Designing a minibinder against a DUF35 domain-containing protein

The target is a DUF35 domain-containing protein from Alphaproteobacteria.

Target sequence: MPVPDATGPDQIFQRALTNGEIMLPRCDDCGAYHFFPRVLCPHCHGTAISWHPASGKGRVHTTTVVRQKPERGGDYNVCVVELEEGVRMMSRVEGIAPGDIVIDMAVTAFVGEAEGQPAVLFKPVEV

Starting binder sequence: GLSFEEMLEEMLDAIKELEEMGASEKNIKFLKILYEDFSKQGGPPTQFKIFMPLVEAVKENPKSEDEYDDEDGDVTVEVKLR

Here is the predicted structure of the unmutated complex.
Amino acid sequence: MPVPDATGPDQIFQRALTNGEIMLPRCDDCGAYHFFPRVLCPHCHGTAISWHPASGKGRVHTTTVVRQKPERGGDYNVCVVELEEGVRMMSRVEGIAPGDIVIDMAVTAFVGEAEGQPAVLFKPVEV
Amino acid sequence: GLSFEEMLEEMLDAIKELEEMGASEKNIKFLKILYEDFSKQGGPPTQFKIFMPLVEAVKENPKSEDEYDDEDGDVTVEVKLR
Repeated sequence: MPVPDATGPDQIFQRALTNGEIMLPRCDDCGAYHFFPRVLCPHCHGTAISWHPASGKGRVHTTTVVRQKPERGGDYNVCVVELEEGVRMMSRVEGIAPGDIVIDMAVTAFVGEAEGQPAVLFKPVEV
Repeated sequence: GLSFEEMLEEMLDAIKELEEMGASEKNIKFLKILYEDFSKQGGPPTQFKIFMPLVEAVKENPKSEDEYDDEDGDVTVEVKLR
């Protein structure tokens, strides 16, 4: 049985992804989002946590290109994307040549697959 | 599967191994940024699964004299930092 966490907020996030939804926890006491939900708000220690659909809007915070031969799958990227909610995710930007990705590029989130599991991925904002 | 603490240990151990192998300063800095973000905010195991293949890519060409390895499996990692 694959395990992230057996119970709690991680399962909420993962179940939403399986349904094609990206949900983020927010503390109702201080209004801050955090990426991985906790029982206790990391900012104000309140317990009033609620789940909200992510806007999906983000910007590339930092990026890496892995260059490899097509036999190995070709070039790909690993990025840190900062969502407008203020959280950061390690992910990949699809639909663009990895070398064309730049810091501060606007991207939008979608649910795809990474390493055989549902994951939040990104694509450039269409013009 | 791995617990959050175990994933952190694996990530940190991987960074230390790459430092010992002489991986480029820029690649190490990027991996440390990823580690620190993950350690502070957490994340699903898929973030760990994205991190570890990047470690393997860096290992293939950290700063080796053996550029002849380029013929069949050359992998390079180019980082853009803020």

Every structure here is computed, so read each effect on binding as a prediction rather than a measurement.

Trial 1. P53→R in helix 3 and D72→W in a loop are together predicted to be neutral. The proline only grazes target Y76 and E115, whereas arginine forms a salt bridge with E115. Neither side chain at binder position 72 engages the target. The starting design remains the parent, the best design so far, on which edits are made.

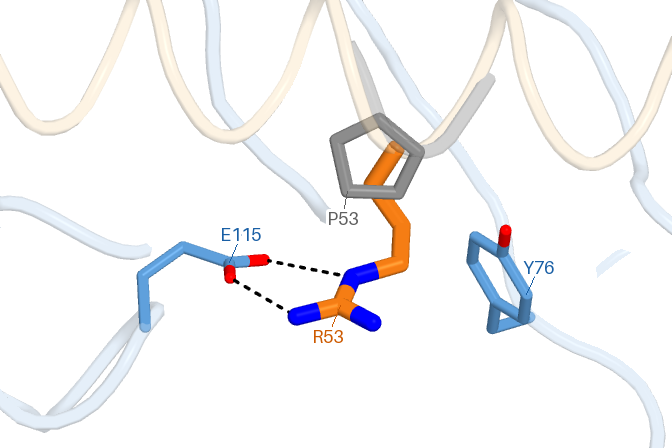
P53→R with target Y76 and E115, showing the old side chain in gray, the new one in orange and target residues in blue. Each close-up shows one of several predicted models, with close polar atoms joined by dashes; a bond that most other predictions lack is treated as absent in the text.

Trial 2. P44→L, in the loop before helix 3, leaves predicted binding about the same. Leucine rests against target F13 and F35 just as proline does, suggesting that either nonpolar side chain suits these aromatic rings. The parent stays.

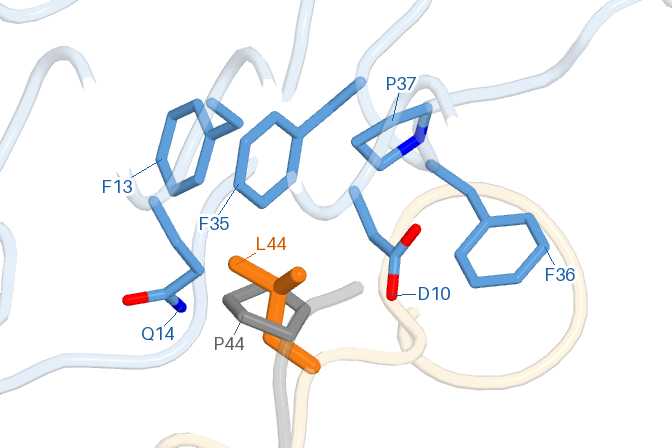
P44→L with target residues including F13 and F35.

Trial 3. With E67→G in a loop and K80→N in the binder's strand, the modelled interface improves. Asparagine gives up lysine's hydrogen bonds to the backbone of target G99 and I101, but keeps the backbone pairing with target T63 and adds a hydrogen bond to that residue. Binder position 67 has no lasting contact before or after. The two effects cannot be separated, and both edits enter the parent.

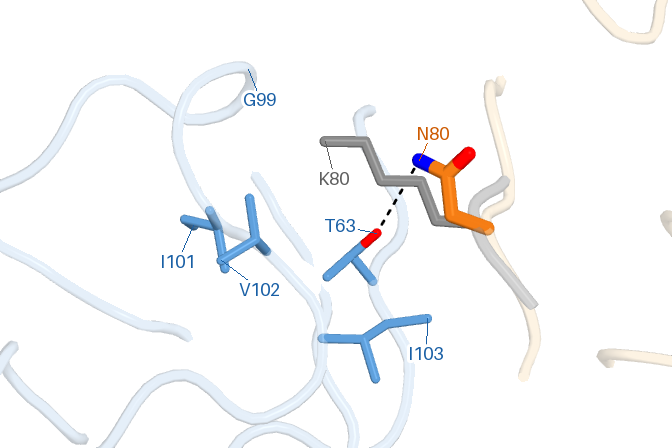
K80→N with target T63, G99, I101, V102 and I103.

Trial 4. Q41→E in helix 2, P44→A in the following loop and E60→Q in helix 3 come out behind in the prediction. Glutamate keeps the backbone bonds to target F35 and F36, but lacks the amide donor with which glutamine can bond to the backbone of target R88. Alanine loses target F35, and binder Q60 cannot form the salt bridge to target R72. Any of these losses might contribute, and the edits are dropped.

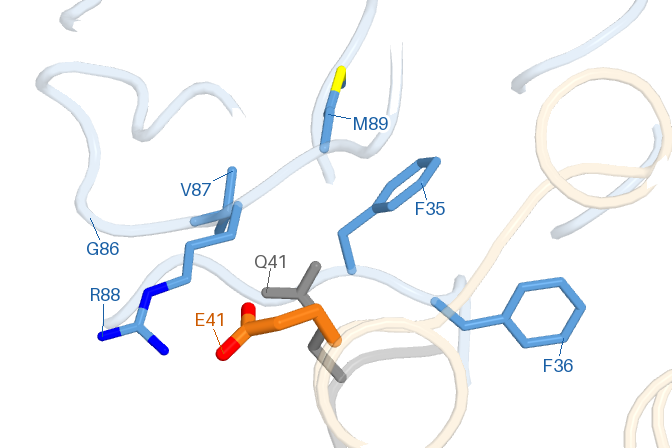
Q41→E with target residues including F35, F36 and R88.

Trial 5. I50→L in helix 3 and R82→I at the C-terminus are predicted to impair binding. Leucine retains target M90 but loses V78. Isoleucine still lies against target H61 and I103, yet cannot supply arginine's hydrogen bond to H61 or its salt bridge to target D104. Either poorer packing or the missing polar bonds could be responsible. Neither edit is kept.

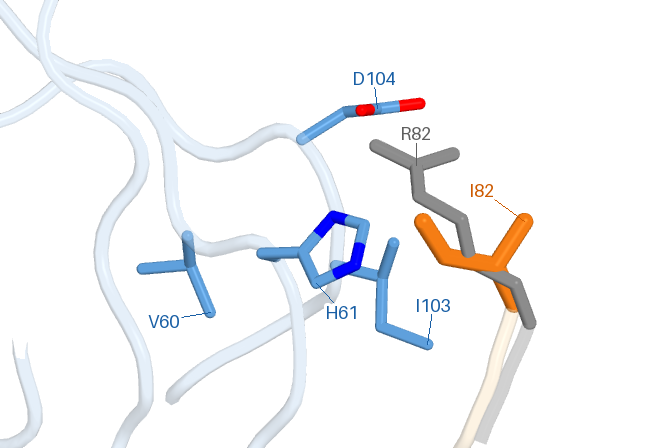
R82→I with target V60, H61, I103 and D104.

Trial 6. K49→E and E60→D, both in helix 3, are predicted to be strongly deleterious. Binder position 49 loses its hydrogen bond to target Q117 and now sets a negative charge against target E115, while aspartate preserves the salt bridge to target R72. Charge repulsion is a plausible cause, though the pair does not isolate it. The parent stands.

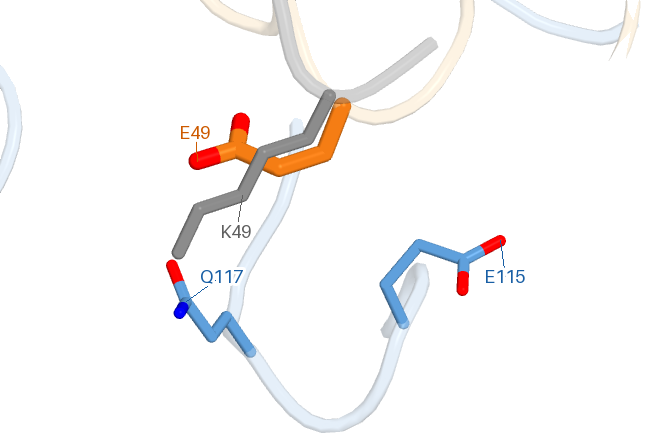
K49→E with target E115 and Q117.

Trial 7. With the loop edit P44→N alone, the modelled interface deteriorates. Proline's packing against target F13 and F35 gives way to a glancing contact with target F13 and Q14, and binder D37 loses its salt bridge to target R88. Asparagine's polar amide seems a poor match for this aromatic patch, so proline stays.

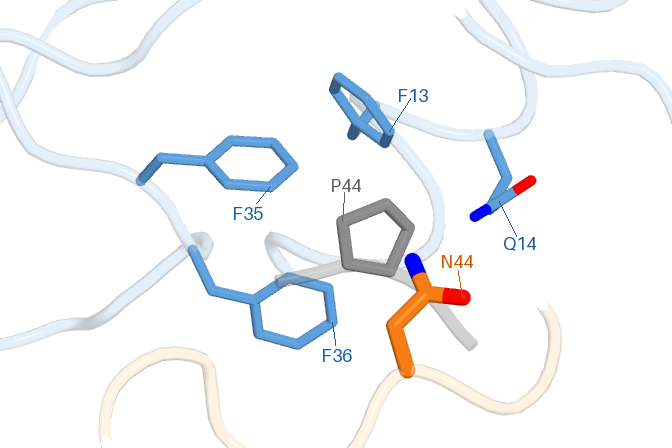
P44→N with target F13, Q14, F35 and F36.

Trial 8. N80→M in the strand is predicted to be neutral. Methionine trades the side-chain hydrogen bond to target T63 for packing against target T63, V102 and I103. The backbone pairing survives, which may be why such different side chains serve about equally. The parent keeps asparagine.

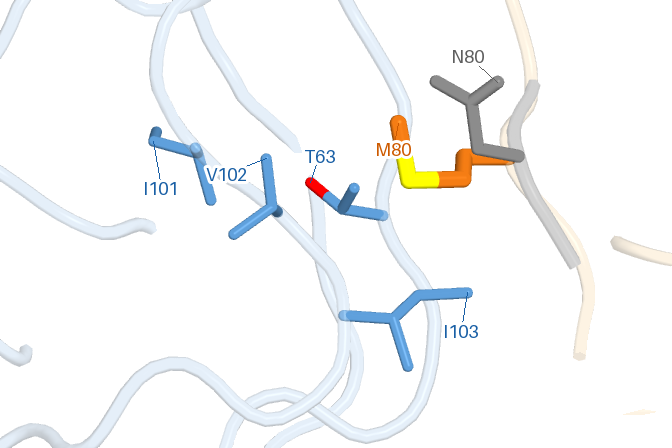
N80→M with target T63, I101, V102 and I103.

Trial 9. G43→K, in the loop between helices 2 and 3, is predicted to be severely damaging. Glycine only brushes target F35 and F36, and the lysine variant cannot be placed reliably on the target, so there are no new contacts to interpret. A long, charged side chain may simply not fit here. The edit is discarded.

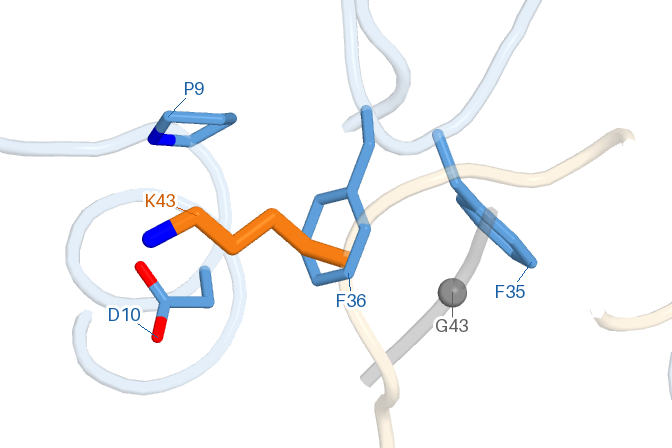
G43→K laid onto the parent's pose, with target P9, D10, F35 and F36.

Trial 10. L34→V in helix 2 comes out ahead in the prediction. Both side chains touch target M90, but with valine present, binder F30 also reaches M90 and binder Q41 shifts its packing from target R88 to V87. The smaller side chain may let its neighbors settle more closely. V34 joins the parent.

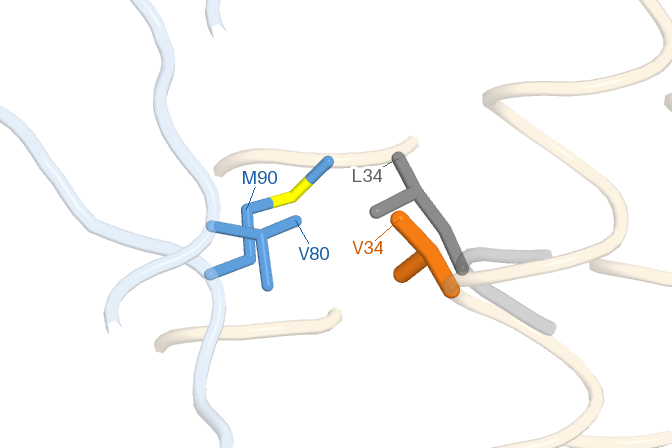
L34→V with target V80 and M90.

Trial 11. F30→S in helix 2, Q47→L in helix 3 and Y68→D in a loop are predicted to impair binding greatly. The binder shifts position, and all three sites disengage. In the parent, F30 covers target T62, T64, V80 and M90, binder Q47 hydrogen-bonds to the backbone of target M90, and binder Y68 leans on target R67. No single loss can take the blame, and none of the edits is kept.

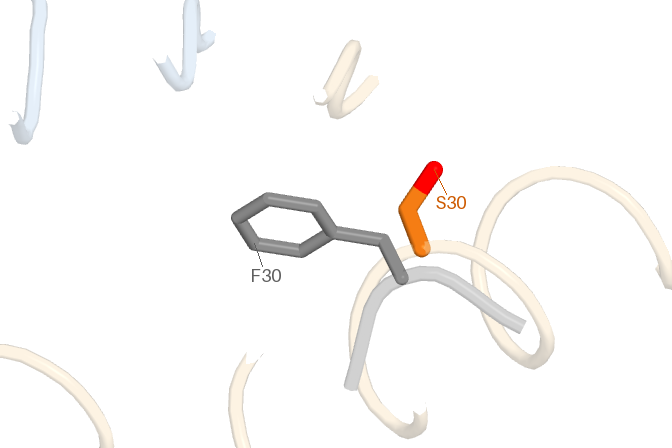
F30→S with the parent laid onto the new pose and no target residue near enough to draw.

Trial 12. Pairing F30→S with A57→F in helix 3 puts the design far behind in the prediction. No dependable binding arrangement emerges. Serine removes a broad hydrophobic contact, while phenylalanine may crowd target V66, where alanine fits. Two trials now suggest that binder F30 matters, although neither changes it alone. The parent is retained.

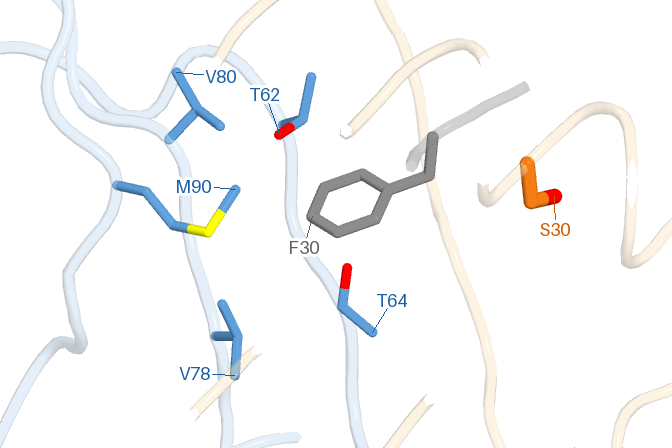
F30→S with target T62, T64, V78, V80 and M90.

Trial 13. V79→A in the strand is predicted to be beneficial. Alanine largely surrenders valine's contact with target T64, but binder F30 gains target T63, V78 and C79 while leaving M90. Trimming one side chain appears to let the aromatic ring seat better on the target's strands. A79 is carried forward.

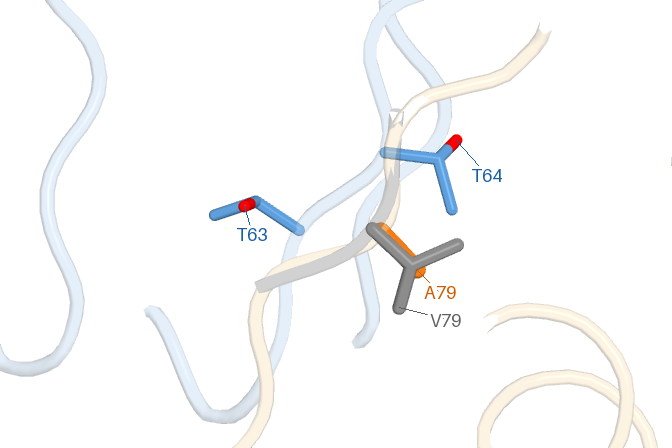
V79→A with target T63 and T64.

Trial 14. The loop edit D70→Y makes little difference to predicted binding. Aspartate scarcely reaches target K69, and tyrosine finds no stable partner, so the added ring seems to go unused. The parent is unchanged.

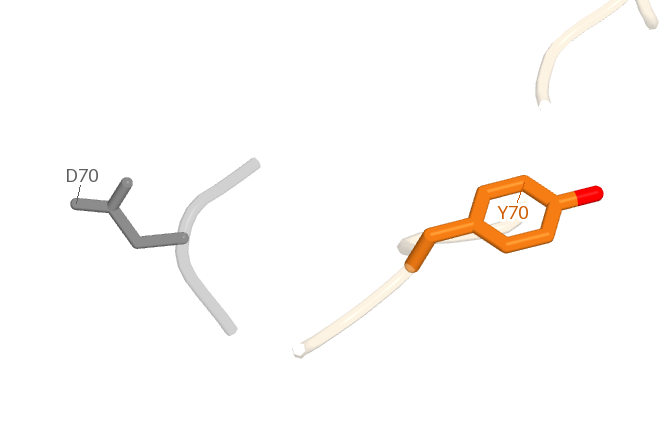
D70→Y with the parent laid onto the new pose and no target residue within drawing range.

Trial 15. E60→Q in helix 3, now on its own, is predicted to be tolerated, with no gain. The salt bridge to target R72 disappears, so it seems dispensable in this parent. That points toward the other two edits as the trouble in trial 4, though the parent has changed since. Glutamate stays.

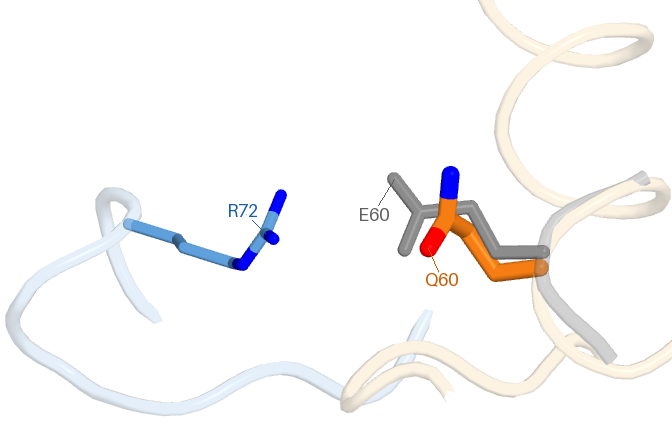
E60→Q with target R72.

Trial 16. The loop edits P44→S and G73→A, with I50→M in helix 3, come out level in the prediction. Serine loses proline's packing against target F13, F35 and M89, and alanine loses a backbone hydrogen bond to target R72. Methionine keeps target M90 and exchanges V78 for S91. Losing the proline contacts is thus not always costly, perhaps because other changes compensate. None of the edits is adopted here.

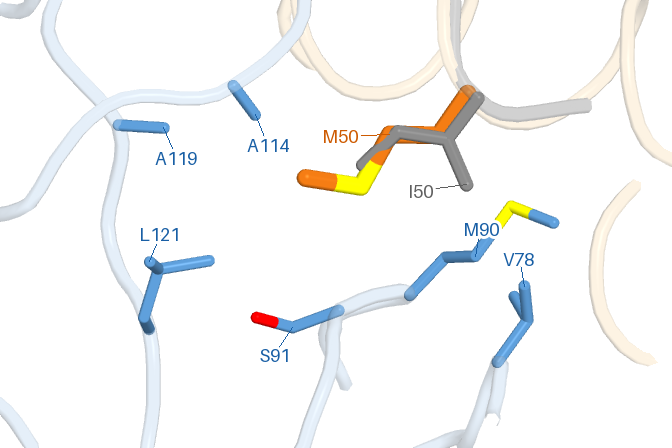
I50→M with target residues including V78, M90 and S91.

Trial 17. The loop edit G43→A is predicted to be neutral. Alanine gains a backbone hydrogen bond with target F36, while packing elsewhere is both gained and lost. Compared with lysine in trial 9, this suggests room for a small, uncharged side chain. The parent keeps glycine.

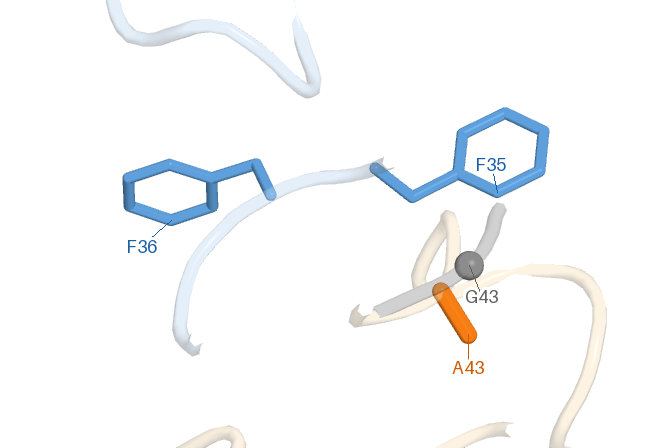
G43→A with target F35 and F36.

Trial 18. With K40→Y in helix 2, the modelled interface is no better or worse. Lysine hardly meets target P42, whereas tyrosine lies against it, hydrogen-bonds to its backbone and adds a backbone bond to target R38. The contacts do not explain the lack of benefit. The edit is set aside.

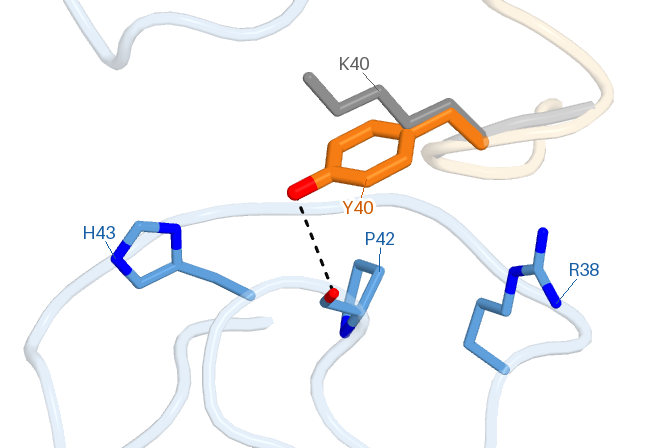
K40→Y with target R38, P42 and H43.

Trial 19. T46→V, I50→M and P53→K, all in helix 3, are predicted to be advantageous. Valine replaces threonine's contact with target A119 by packing against target A114, E115 and Q117. Methionine again meets target M90 and S91, and lysine forms a salt bridge to target E115 where proline has no partner. Removing a proline may also steady the helix. A similar bridge in trial 1 and the same methionine in trial 16 come with no net gain, so credit belongs to the set, and all three are kept.

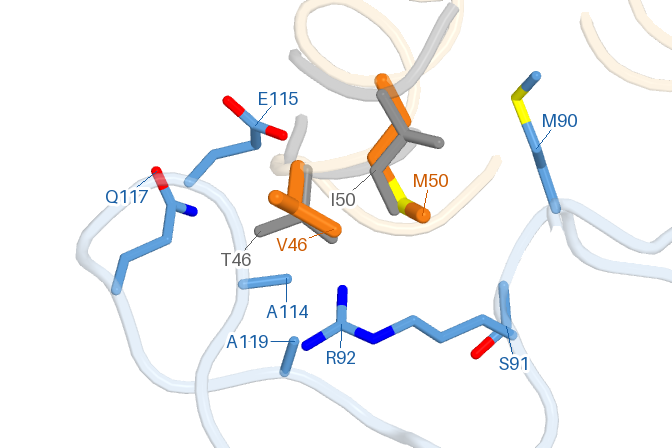
I50→M and T46→V with target residues including M90, S91, A114, E115 and Q117.

This last design is the best overall, carrying L34→V, T46→V, I50→M, P53→K, E67→G, V79→A and K80→N. It comes out far ahead of the start in the prediction, and its interface is modelled with confidence.

Final binder sequence: GLSFEEMLEEMLDAIKELEEMGASEKNIKFLKIVYEDFSKQGGPPVQFKMFMKLVEAVKENPKSEDGYDDEDGDVTVEANLR

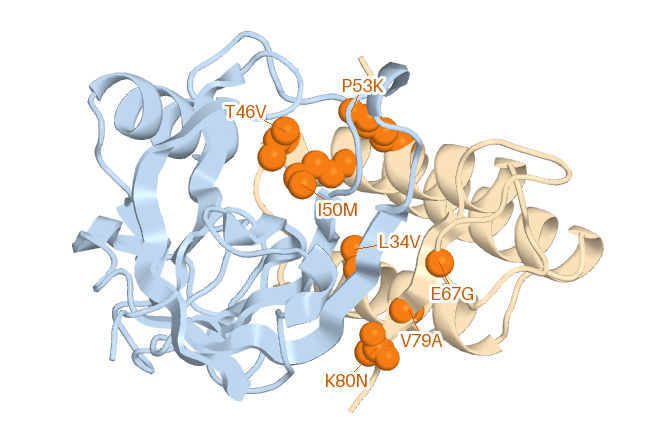
The final complex, with the target pale blue, the binder pale orange and side chains that differ from the start as orange spheres.

The predictions favor a binder that covers the target's strands with hydrophobic side chains. Binder F30 spans target T62 to T64 and V78 to V80, while binder V34, M50, F51 and L54 gather around target M90. Smaller nonpolar residues at binder positions 34 and 79 each help on their own, apparently by making room for neighbors. Proline or leucine at binder position 44 suits target F13 and F35.

Around this core, the favored design pairs the backbone of its T76, E78 and N80 with target R67, V65 and T63, and uses glutamines at positions 41 and 47 to bond with the backbone of target R88 and M90. Its charges complement the target's: binder K49 and K53 sit by target E115, binder R82 by target D104, and binder D37 by target R88.

The predictions argue against lysine at binder position 43 and asparagine at 44. Less directly, because these edits come in combinations, they also disfavor losing the ring at 30, placing an acid at 41 or 49, and removing the arginine at 82. Aromatic residues at binder positions 40, 70 and 72 bring no predicted gain, so fit within the existing core appears to matter more than extra bulk around it.